Substitutions in an antibody Fv against a YlxR domain-containing protein

The target is a YlxR domain-containing protein: MHIGPVRTCVGCRLRAVDAELLRVVLVAGVLVPDPGRRRPGRGAWLHPDPECLRVAERRRAFPRALRVPGPLDVAAVREHLEQRLGT

The starting Fv, numbered sequentially along each chain: VH: QVQLVQSGAEVKKPGASVKVSCKASGYTAKKKNNNWVRQAPGQGLEWMGEILTTESFIYYDEKFQGRVTMTRDTSISTAYMELSRLRSDDTAVYYCARNFKTKKQKHFYWGQGTTVTVSS VL: DIQMTQSPSFLSASVGDRVTITCRASQSASDHVAWYQQKPEKAPKRLIYKGSKRDSGVPSRFSGSGSGTEFTLTISSLQPEDFATYYCQQAFFYTRTFGQGTKLEIK

A model of the two together, with the target as the first chain:
């Protein structure tokens, strides 16, 4: 039985339980992954899939979701996903 | 060539802790993740978690949350997994594993395994 | 909780046969599935990543296919050295999940 919150992936716009998604937060102006979900502040949620990241970047979804001016650099999030996928 | 060398076998009593090391040799591993996978006797593979070497971000399987700690020391290219409050059903072979990629090749290397026996 | 269900659990076949092992994900894993081979008393070896891509040095008789919830590993002409246990693994979600394994015996 699923018991966690449902979130919307900022890339593909599909709903998923938070256990399926990577939380991304803004720390001192920098987008960082938050796999532990313990960092304070507003988060954006993303399937841990490079395609979802690519779409989110092209659509400028992170500034919108985080309520900040853009654009925002996604390099740290991209490196994180690449390390997990071995790409 | 890349090699992952793990620490030797351990025999522990219930309630104790065990810390397994995994040292990478050969190609530099500064930006490589390190996975931990265990296998109980006669059973399948069970993913325990993953630590990313460059950011020290850590993913734990829910089953081990609160009992497992994964760390690394990049100066000696070594990752560690510590499992506390051991039970008899923690008896298993513990493996570390890492991706390796060059322009021409892609591999997923495994350590030789570390047998941990938990018995009273 | 993402589950990977393999079938069959046990498979017996002759040298030269074409064999197929399937894996079903409880939710879509896109194409982020890997396949591993493990021989007795040895560490596993990855054969396939990202659904269909072979690791370096893996013989071409091994192929992977599928996306979403259904995935297959196919061995097009079984060899004596292919006797092993095979595992799928989803690598799409926050955690990674292995299937329970398929033991392949050679007649």
């Amino acid at each position: 039985m699923h018991i966690g919150p449902v979130r919307t992936c900022v890339g593909c716009r599909l709903r998923a339980v938070d256990a399926e998604l990577l939380r991304v937060v803004l720390v001192a102006g920098v987008l960082v992954p938050d796999p532990g979900r313990r960092r304070p502040g507003r988060g954006a949620w993303l399937h841990p899939d490079p395609e979802c990241l690519r779409v989110a970047e092209r659509r400028r979804a992170f500034p919108r979701a985080l309520r900040v001016p853009g654009p925002l650099d996604v390099a740290a999030v991209r490196e994180h996903l690449e390390q997990r996928l071995g790409t | 060539q890349v090699q992952l060398v793990q620490s030797g076998a351990e025999v522990k009593k219930p309630g104790a802790s065990v810390k397994v090391s995994c040292k990478a040799s050969g190609y530099t591993a500064k930006k490589k993740n390190n996975n931990w996978v265990r296998q109980a006797p006669g059973q399948g593979l069970e993913w325990m978690g993953e630590i990313l070497t460059t950011e020290s971000f850590i993913y734990y399987d829910e089953k081990f949350q609160g009992r497992v700690t994964m760390t690394r020391d990049t100066s000696i290219s070594t990752a560690y997994m510590e499992l506390s409050r051991l039970r008899s059903d923690d008896t298993a072979v513990y493996y570390c594993a890492r991706n390796f990629k060059t322009k021409k090749q892609k591999h997923f290397y495994w350590g030789q395994g570390t047998t941990v026996t938990v018995s009273s | 909780d993402i589950q990977m269900t393999q079938s069959p659990s046990f498979l017996s076949a002759s040298v030269g046969d074409r064999v197929t092992i399937t894996c079903r994900a409880s939710q879509s894993a896109s194409d982020h599935v890997a396949w591993y081979q493990q021989k007795p008393e040895k560490a596993p070896k990855r054969l396939i990543y990202k659904g269909s891509k072979r690791d370096s040095g893996v013989p071409s008789r091994f192929s992977g296919s599928g996306s979403g919830t259904e995935f297959t590993l196919t061995i097009s002409s079984l060899q004596p050295e292919d006797f092993a246990t095979y595992y799928c693994q989803q690598a799409f979600f926050y955690t990674r999940t292995f299937g329970q394994g398929t033991k392949l015996e050679i007649k």

All structures and binding outcomes here come from computation, not measurement.

Q: Is light-chain Tyr94Phe predicted to reduce binding to the target?

A: Yes, it is. In the starting design, this CDR-L3 tyrosine rests against target Pro35 and hydrogen-bonds to its backbone, while its own backbone bonds to target Arg84. Phenylalanine lacks the hydroxyl, which may explain the drop, but the candidate cannot be placed reliably on the target. The starting design remains the incumbent, the best so far.

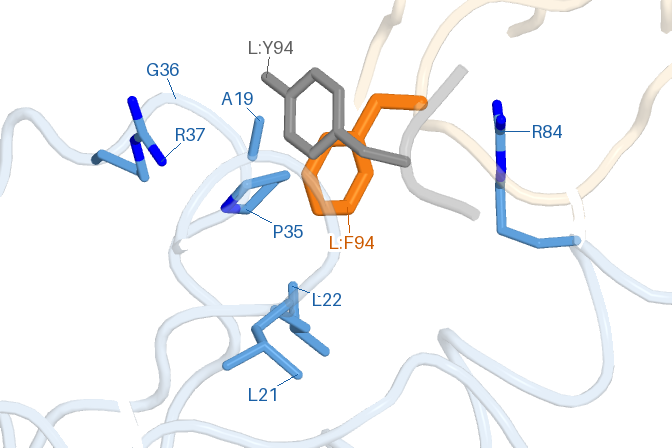
Light-chain Tyr94Phe near target Leu21, Pro35 and Arg84, with the old side chain gray, the new one orange and target residues blue. In every panel, a dashed line is a polar contact in that particular model; the text goes by what most predictions agree on, which may be fewer bonds.

Q: Is the light-chain Phe93Ile candidate expected to bind worse than the incumbent?

A: No, it is expected to bind better. Both CDR-L3 side chains lie against target Glu20, but with isoleucine the backbone also hydrogen-bonds to target Arg84. Heavy-chain Asn33 switches from target Gln83 to Arg84, and heavy-chain Lys31 loses its salt bridge to target Glu79. The smaller side chain may let the loop settle closer to Arg84. This candidate becomes the incumbent.

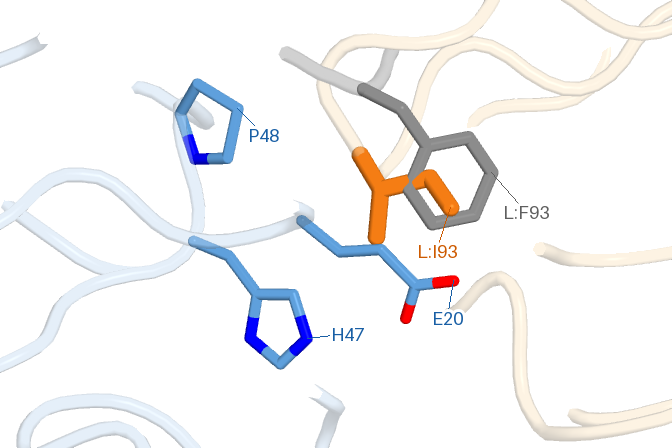
Light-chain Phe93Ile with target Glu20, His47 and Pro48.

Q: Is heavy-chain Lys32Tyr + light-chain Phe92Asn worth synthesizing if my goal is tighter binding?

A: No, it is predicted to bind worse. Heavy-chain Lys32 only grazes target Gln83, and tyrosine finds no stable partner. Light-chain Phe92 nestles against target His47, Asp49 and Cys52, whereas asparagine merely brushes target Arg84 and Leu85, and the binder shifts. Losing the ring is a plausible cause, though this pair cannot separate the two effects.

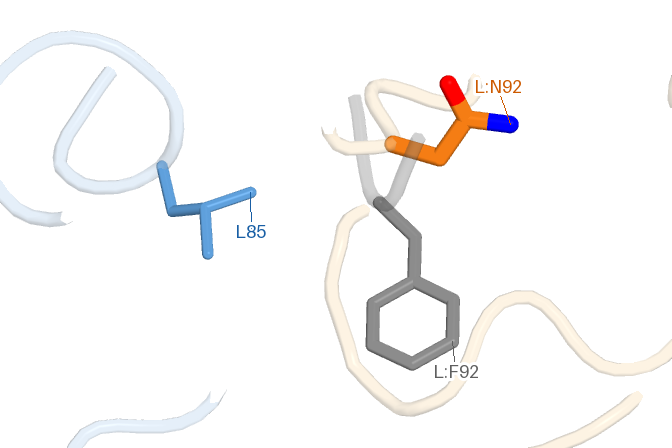
Light-chain Phe92Asn near target Leu85, with the old binder overlaid on the new pose.

Q: I'm deciding whether to order light-chain His32Tyr. Is it modelled to bind better or worse than the incumbent?

A: Far worse. The CDR-L1 histidine sits against target Asp49 and hydrogen-bonds to it. The longer tyrosine may not fit beside that carboxylate, but its modelled placement is too uncertain to tell.

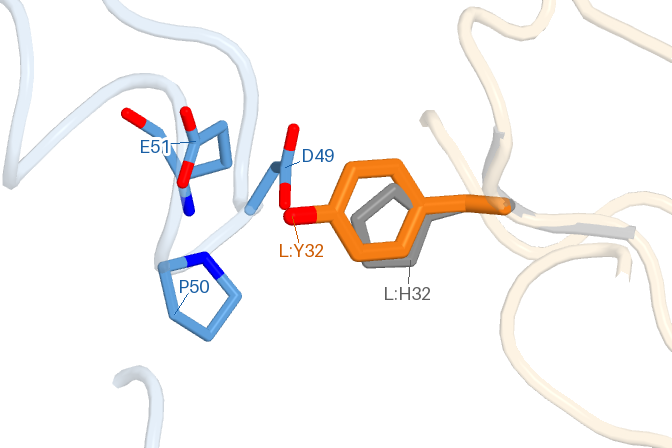
Light-chain His32Tyr overlaid on the earlier design's pose, beside target Asp49, Pro50 and Glu51.

Q: What's the predicted effect of heavy-chain Glu55Arg on binding?

A: Negative. In CDR-H2, glutamate touches and hydrogen-bonds to target His80. Arginine gives that up for a salt bridge with target Glu79. The new charge pair apparently does not repay the loss at the histidine.

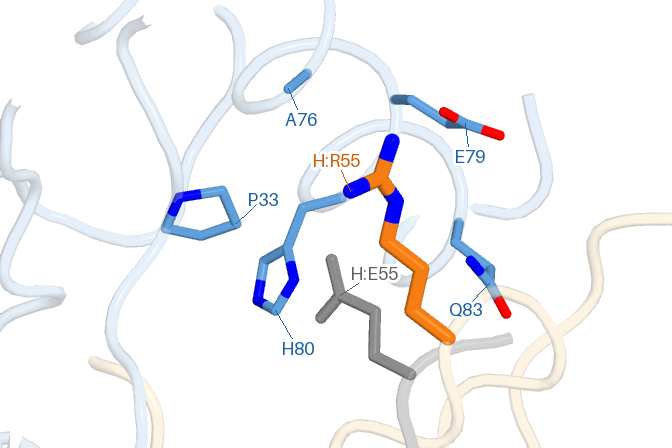
Heavy-chain Glu55Arg with target Glu79, His80 and Gln83.

Q: Should I prioritize light-chain Ser28Asn when choosing which binders to make?

A: There is no particular reason to, as computed binding is about the same. Serine and asparagine both just skim target Leu14, so this CDR-L1 position seems peripheral. The incumbent keeps its serine.

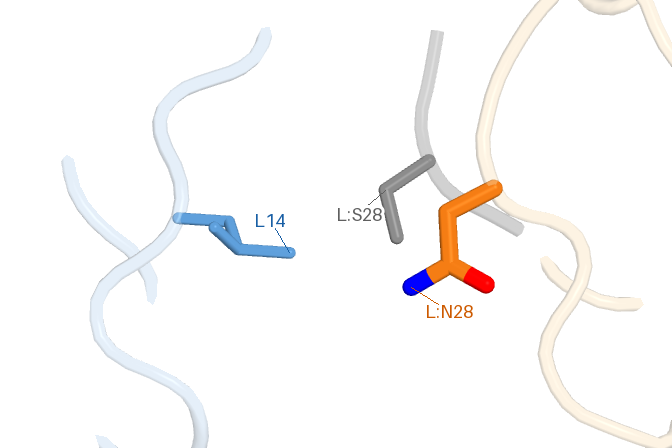
Light-chain Ser28Asn beside target Leu14.

Q: Does heavy-chain Lys31Tyr + Thr54Lys reduce predicted binding?

A: No, it greatly increases it. Heavy-chain Thr54 hydrogen-bonds to target Gln83 through both side chain and backbone. Lysine keeps the backbone bond and is long enough to lie along target Glu79 and form a salt bridge. Heavy-chain Lys31 has only glancing contacts with that helix, and tyrosine holds none steadily. Nearby, heavy-chain Lys32 gains contacts with target Gln83 and Thr87. The salt bridge is a tempting explanation, but neither substitution is tested alone. Both enter the incumbent.

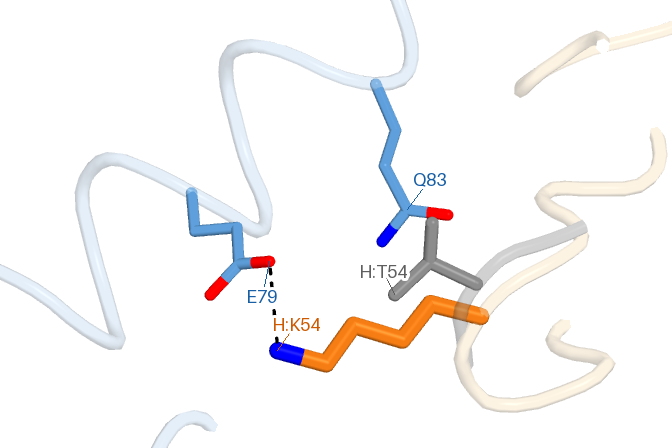
Heavy-chain Thr54Lys with target Glu79 and Gln83.

Q: Is light-chain Tyr94Phe, made on this new incumbent, expected to bind worse than it?

A: Yes, far worse. The tyrosine now lies among target Leu21, Leu22, Pro48 and Arg84 and hydrogen-bonds to target His80. Phenylalanine keeps much of the packing but cannot make that bond, and light-chain Ala91 loses its backbone bond to target Arg84. Two losses on different backgrounds suggest that the hydroxyl matters.

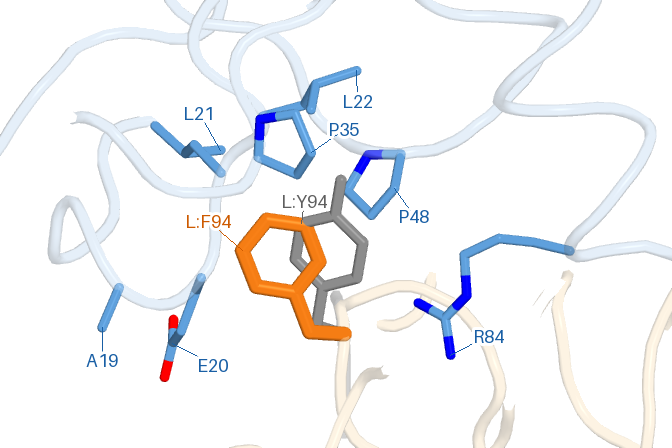
Light-chain Tyr94Phe among target Leu21, Leu22, Pro48 and Arg84.

Q: Is heavy-chain Phe57Ile worth synthesizing for tighter binding?

A: No, predicted binding is much weaker. Either CDR-H2 side chain touches target Pro35, so the direct contact does not explain it. However, heavy-chain Asn33, Thr53 and Glu55 all lose hydrogen bonds to target Gln83, suggesting that the flat ring helps hold the neighboring residues in position.

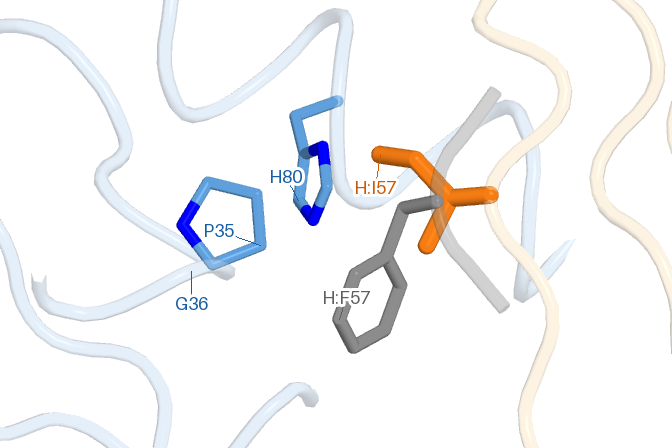
Heavy-chain Phe57Ile with target Pro35, Gly36 and His80.

Q: Before I order heavy-chain Lys32Thr, does it bind better or worse than the incumbent?

A: Worse; modelled binding drops sharply. The CDR-H1 lysine lies against target Gln83 and Thr87 and hydrogen-bonds to the Thr87 backbone. Threonine, probably too short to span that distance, hardly reaches Gln83. Heavy-chain Asn33 also loses its bond to the Gln83 backbone.

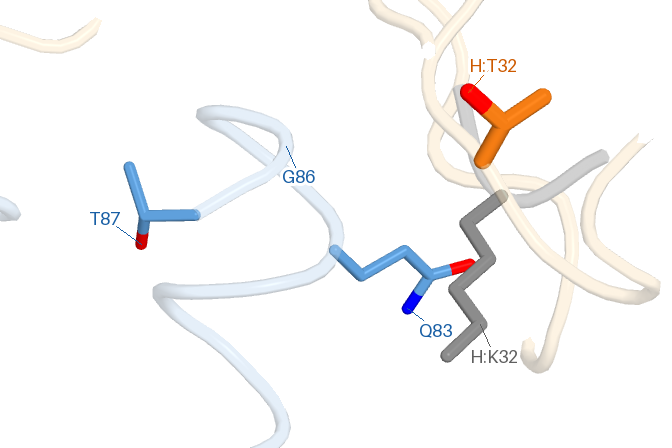
Heavy-chain Lys32Thr with target Gln83, Gly86 and Thr87.

Q: What's the computed effect of heavy-chain Tyr59Thr on binding?

A: Neutral. This CDR-H2 tyrosine engages target Pro35, His80 and Arg84 in the starting design, but in the incumbent it only brushes target Ala19 and Glu20. Threonine makes no lasting contact, and there is apparently little to lose. The incumbent stands.

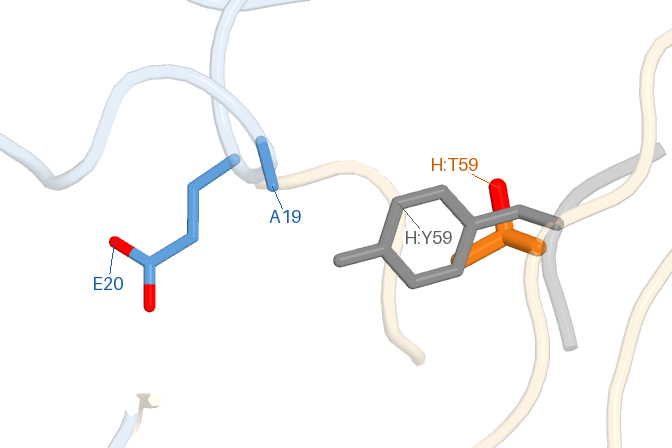
Heavy-chain Tyr59Thr near target Ala19 and Glu20.

Q: Should I prioritize light-chain Phe92Asn on its own?

A: No, deprioritize it; predicted binding falls steeply. Packing against target His47, Asp49 and Cys52 again gives way to faint contact with target Arg84 and Leu85. The binder shifts, and heavy-chain Glu55 loses its hydrogen bonds to target His80 and Gln83. With the substitution isolated, the ring looks like an anchor that a small polar amide cannot replace.

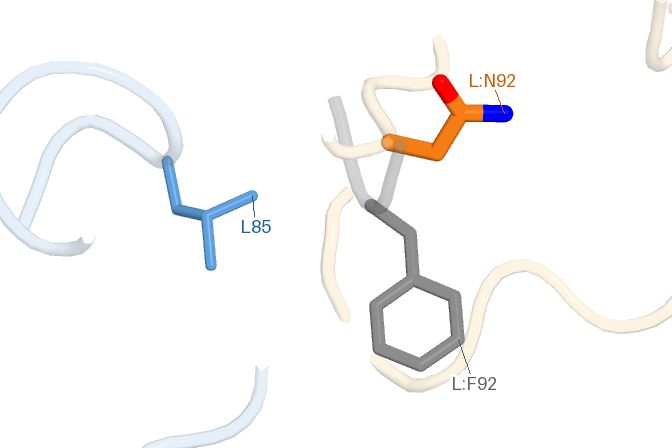
Light-chain Phe92Asn beside target Leu85, with the old binder superimposed on the new pose.

Q: Is heavy-chain Leu52Lys + Tyr59Arg predicted to reduce binding?

A: Yes, by a wide margin. Heavy-chain Leu52 rests on target Gln83 and Arg84, while heavy-chain Tyr59 skims target Ala19 and Glu20. The candidate has no dependable modelled position, so its contacts are unknown. Positive charge beside Arg84 could be repelled, but the blame cannot be assigned to either substitution.

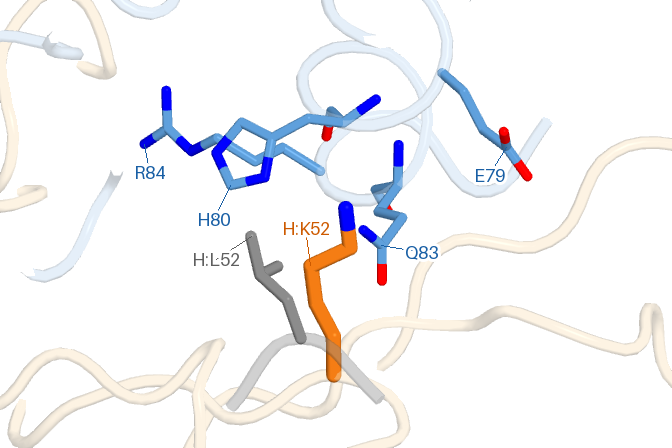
Heavy-chain Leu52Lys overlaid on the earlier design's pose, near target His80, Gln83 and Arg84.

Q: Is the heavy-chain Phe100Ser candidate worse at binding than the incumbent?

A: Yes, it is predicted to be far worse. The phenylalanine only grazes target Leu85 and Gly86, and serine has no consistent contact, so direct packing hardly accounts for the drop. Heavy-chain Lys32 loses its bond to target Thr87, hinting that this CDR-H3 ring supports the surrounding loops.

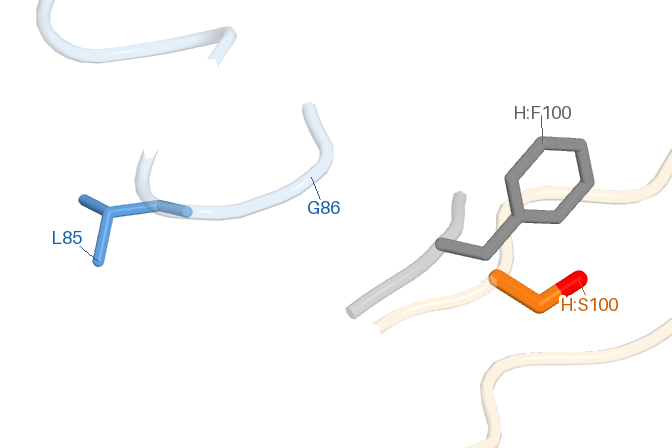
Heavy-chain Phe100Ser near target Leu85 and Gly86.

Q: If I want tighter binding, is light-chain Ser28Gly + Arg96Glu worth making?

A: No, it is expected to bind much worse. Light-chain Arg96 hydrogen-bonds to the backbone of target Arg84, despite their like charges. Glutamate trades that bond for a salt bridge with Arg84 and contact with target Leu85, while glycine drops a faint contact with target Leu14. The backbone bond may matter more than charge pairing, or glycine may loosen CDR-L1; the pair leaves this open.

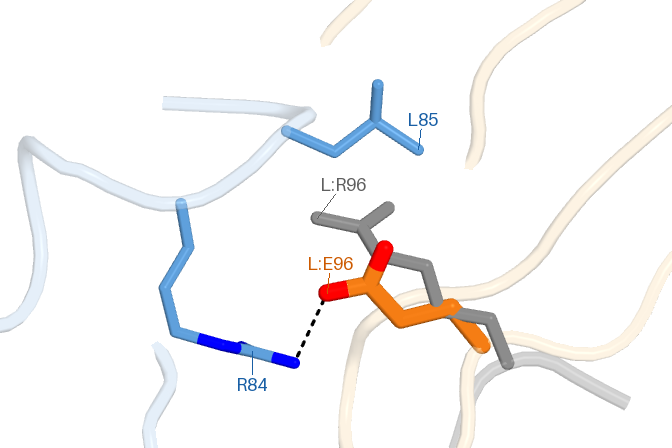
Light-chain Arg96Glu with target Arg84 and Leu85.

Q: I'm considering ordering heavy-chain Leu52Tyr. Does it bind better or worse than the incumbent?

A: Better; predicted binding improves. Leucine contacts target Gln83 and Arg84, whereas tyrosine lies against target His80 and Arg84 and hydrogen-bonds to the arginine. A ring with a polar tip seems to suit these flat, polar side chains, even though heavy-chain Lys32 loses its contact with Gln83 and its bond to target Thr87. This candidate becomes the incumbent.

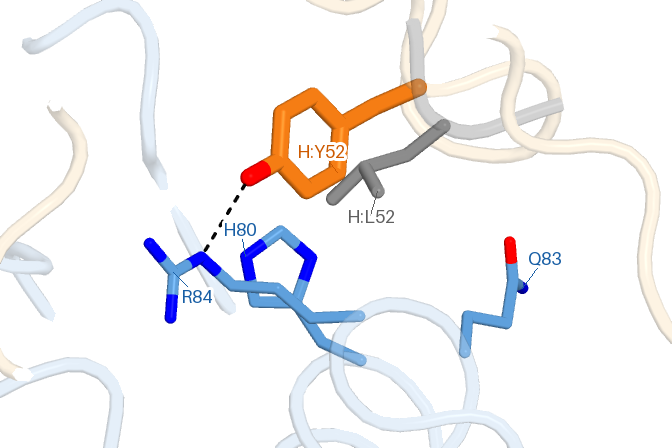
Heavy-chain Leu52Tyr with target His80, Gln83 and Arg84.

Q: What's the modelled effect of light-chain Ala91Tyr on binding?

A: Negative. The backbone bond to target Arg84 survives, and the new ring reaches target Leu85. But light-chain Lys50 loses both its own contact with Leu85 and its salt bridge to target Asp49, so the added bulk probably displaces a useful neighbor.

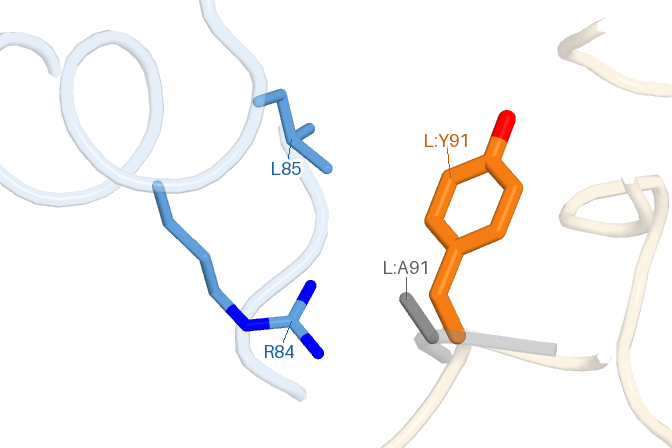
Light-chain Ala91Tyr with target Arg84 and Leu85.

Q: Should heavy-chain Asn99Arg be a priority?

A: No; computed binding falls a long way. The CDR-H3 asparagine sits against target Gly86. Arginine keeps that contact and extends to target Gln83, bonding to its backbone. Meanwhile heavy-chain Lys54 loses its packing against target Glu79, and heavy-chain Tyr59 its bond to target Ala19. The longer side chain may disturb the fit elsewhere.

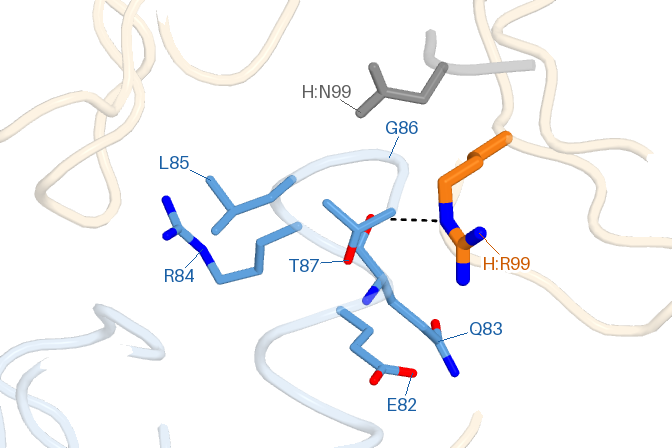
Heavy-chain Asn99Arg with target Gln83, Arg84 and Gly86.

The best design overall carries light-chain Phe93Ile and heavy-chain Lys31Tyr + Leu52Tyr + Thr54Lys. It is predicted to bind far better than the start, with a confidently modelled interface.

Its sequence is: VH: QVQLVQSGAEVKKPGASVKVSCKASGYTAKYKNNNWVRQAPGQGLEWMGEIYTKESFIYYDEKFQGRVTMTRDTSISTAYMELSRLRSDDTAVYYCARNFKTKKQKHFYWGQGTTVTVSS VL: DIQMTQSPSFLSASVGDRVTITCRASQSASDHVAWYQQKPEKAPKRLIYKGSKRDSGVPSRFSGSGSGTEFTLTISSLQPEDFATYYCQQAFIYTRTFGQGTKLEIK

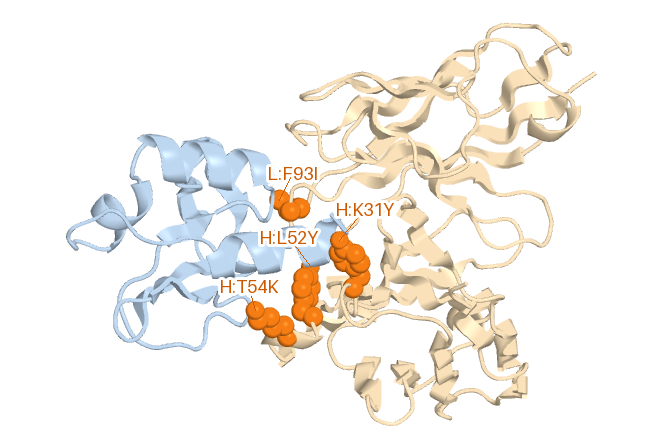
The final complex, with the target pale blue, the binder pale orange and side chains that differ from the start as orange spheres.

The predictions favor a binder that surrounds the target's C-terminal helix and tail, from Glu79 to Thr87, with Arg84 at the center. On the heavy chain, that means tyrosine at 52 against target His80 and Arg84, glutamate at 55 bonding to His80, and phenylalanine at 57 beside target Pro35. Heavy-chain Lys54 pairs with target Glu79 and heavy-chain Tyr31 ends up against the tail, though their benefit is seen only jointly. Heavy-chain Lys32 and Phe100 both outperform the smaller replacements tried.

On the light chain, the predictions favor histidine at 32 and phenylalanine at 92 for the patch around target Asp49, isoleucine at 93 beside target Glu20, and tyrosine at 94 with its hydroxyl intact. Arginine at 96, which bonds to the backbone of target Arg84, probably belongs too.

They disfavor extra bulk at light-chain 32 and 91 or heavy-chain 99, charge reversal at heavy-chain 55, and removing the rings at light-chain 92 or heavy-chain 57 and 100. Light-chain 28 and heavy-chain 59 tolerate the single substitutions tried. A new salt bridge or hydrogen bond is no guarantee of better predicted binding, and has to be weighed against the contacts it displaces.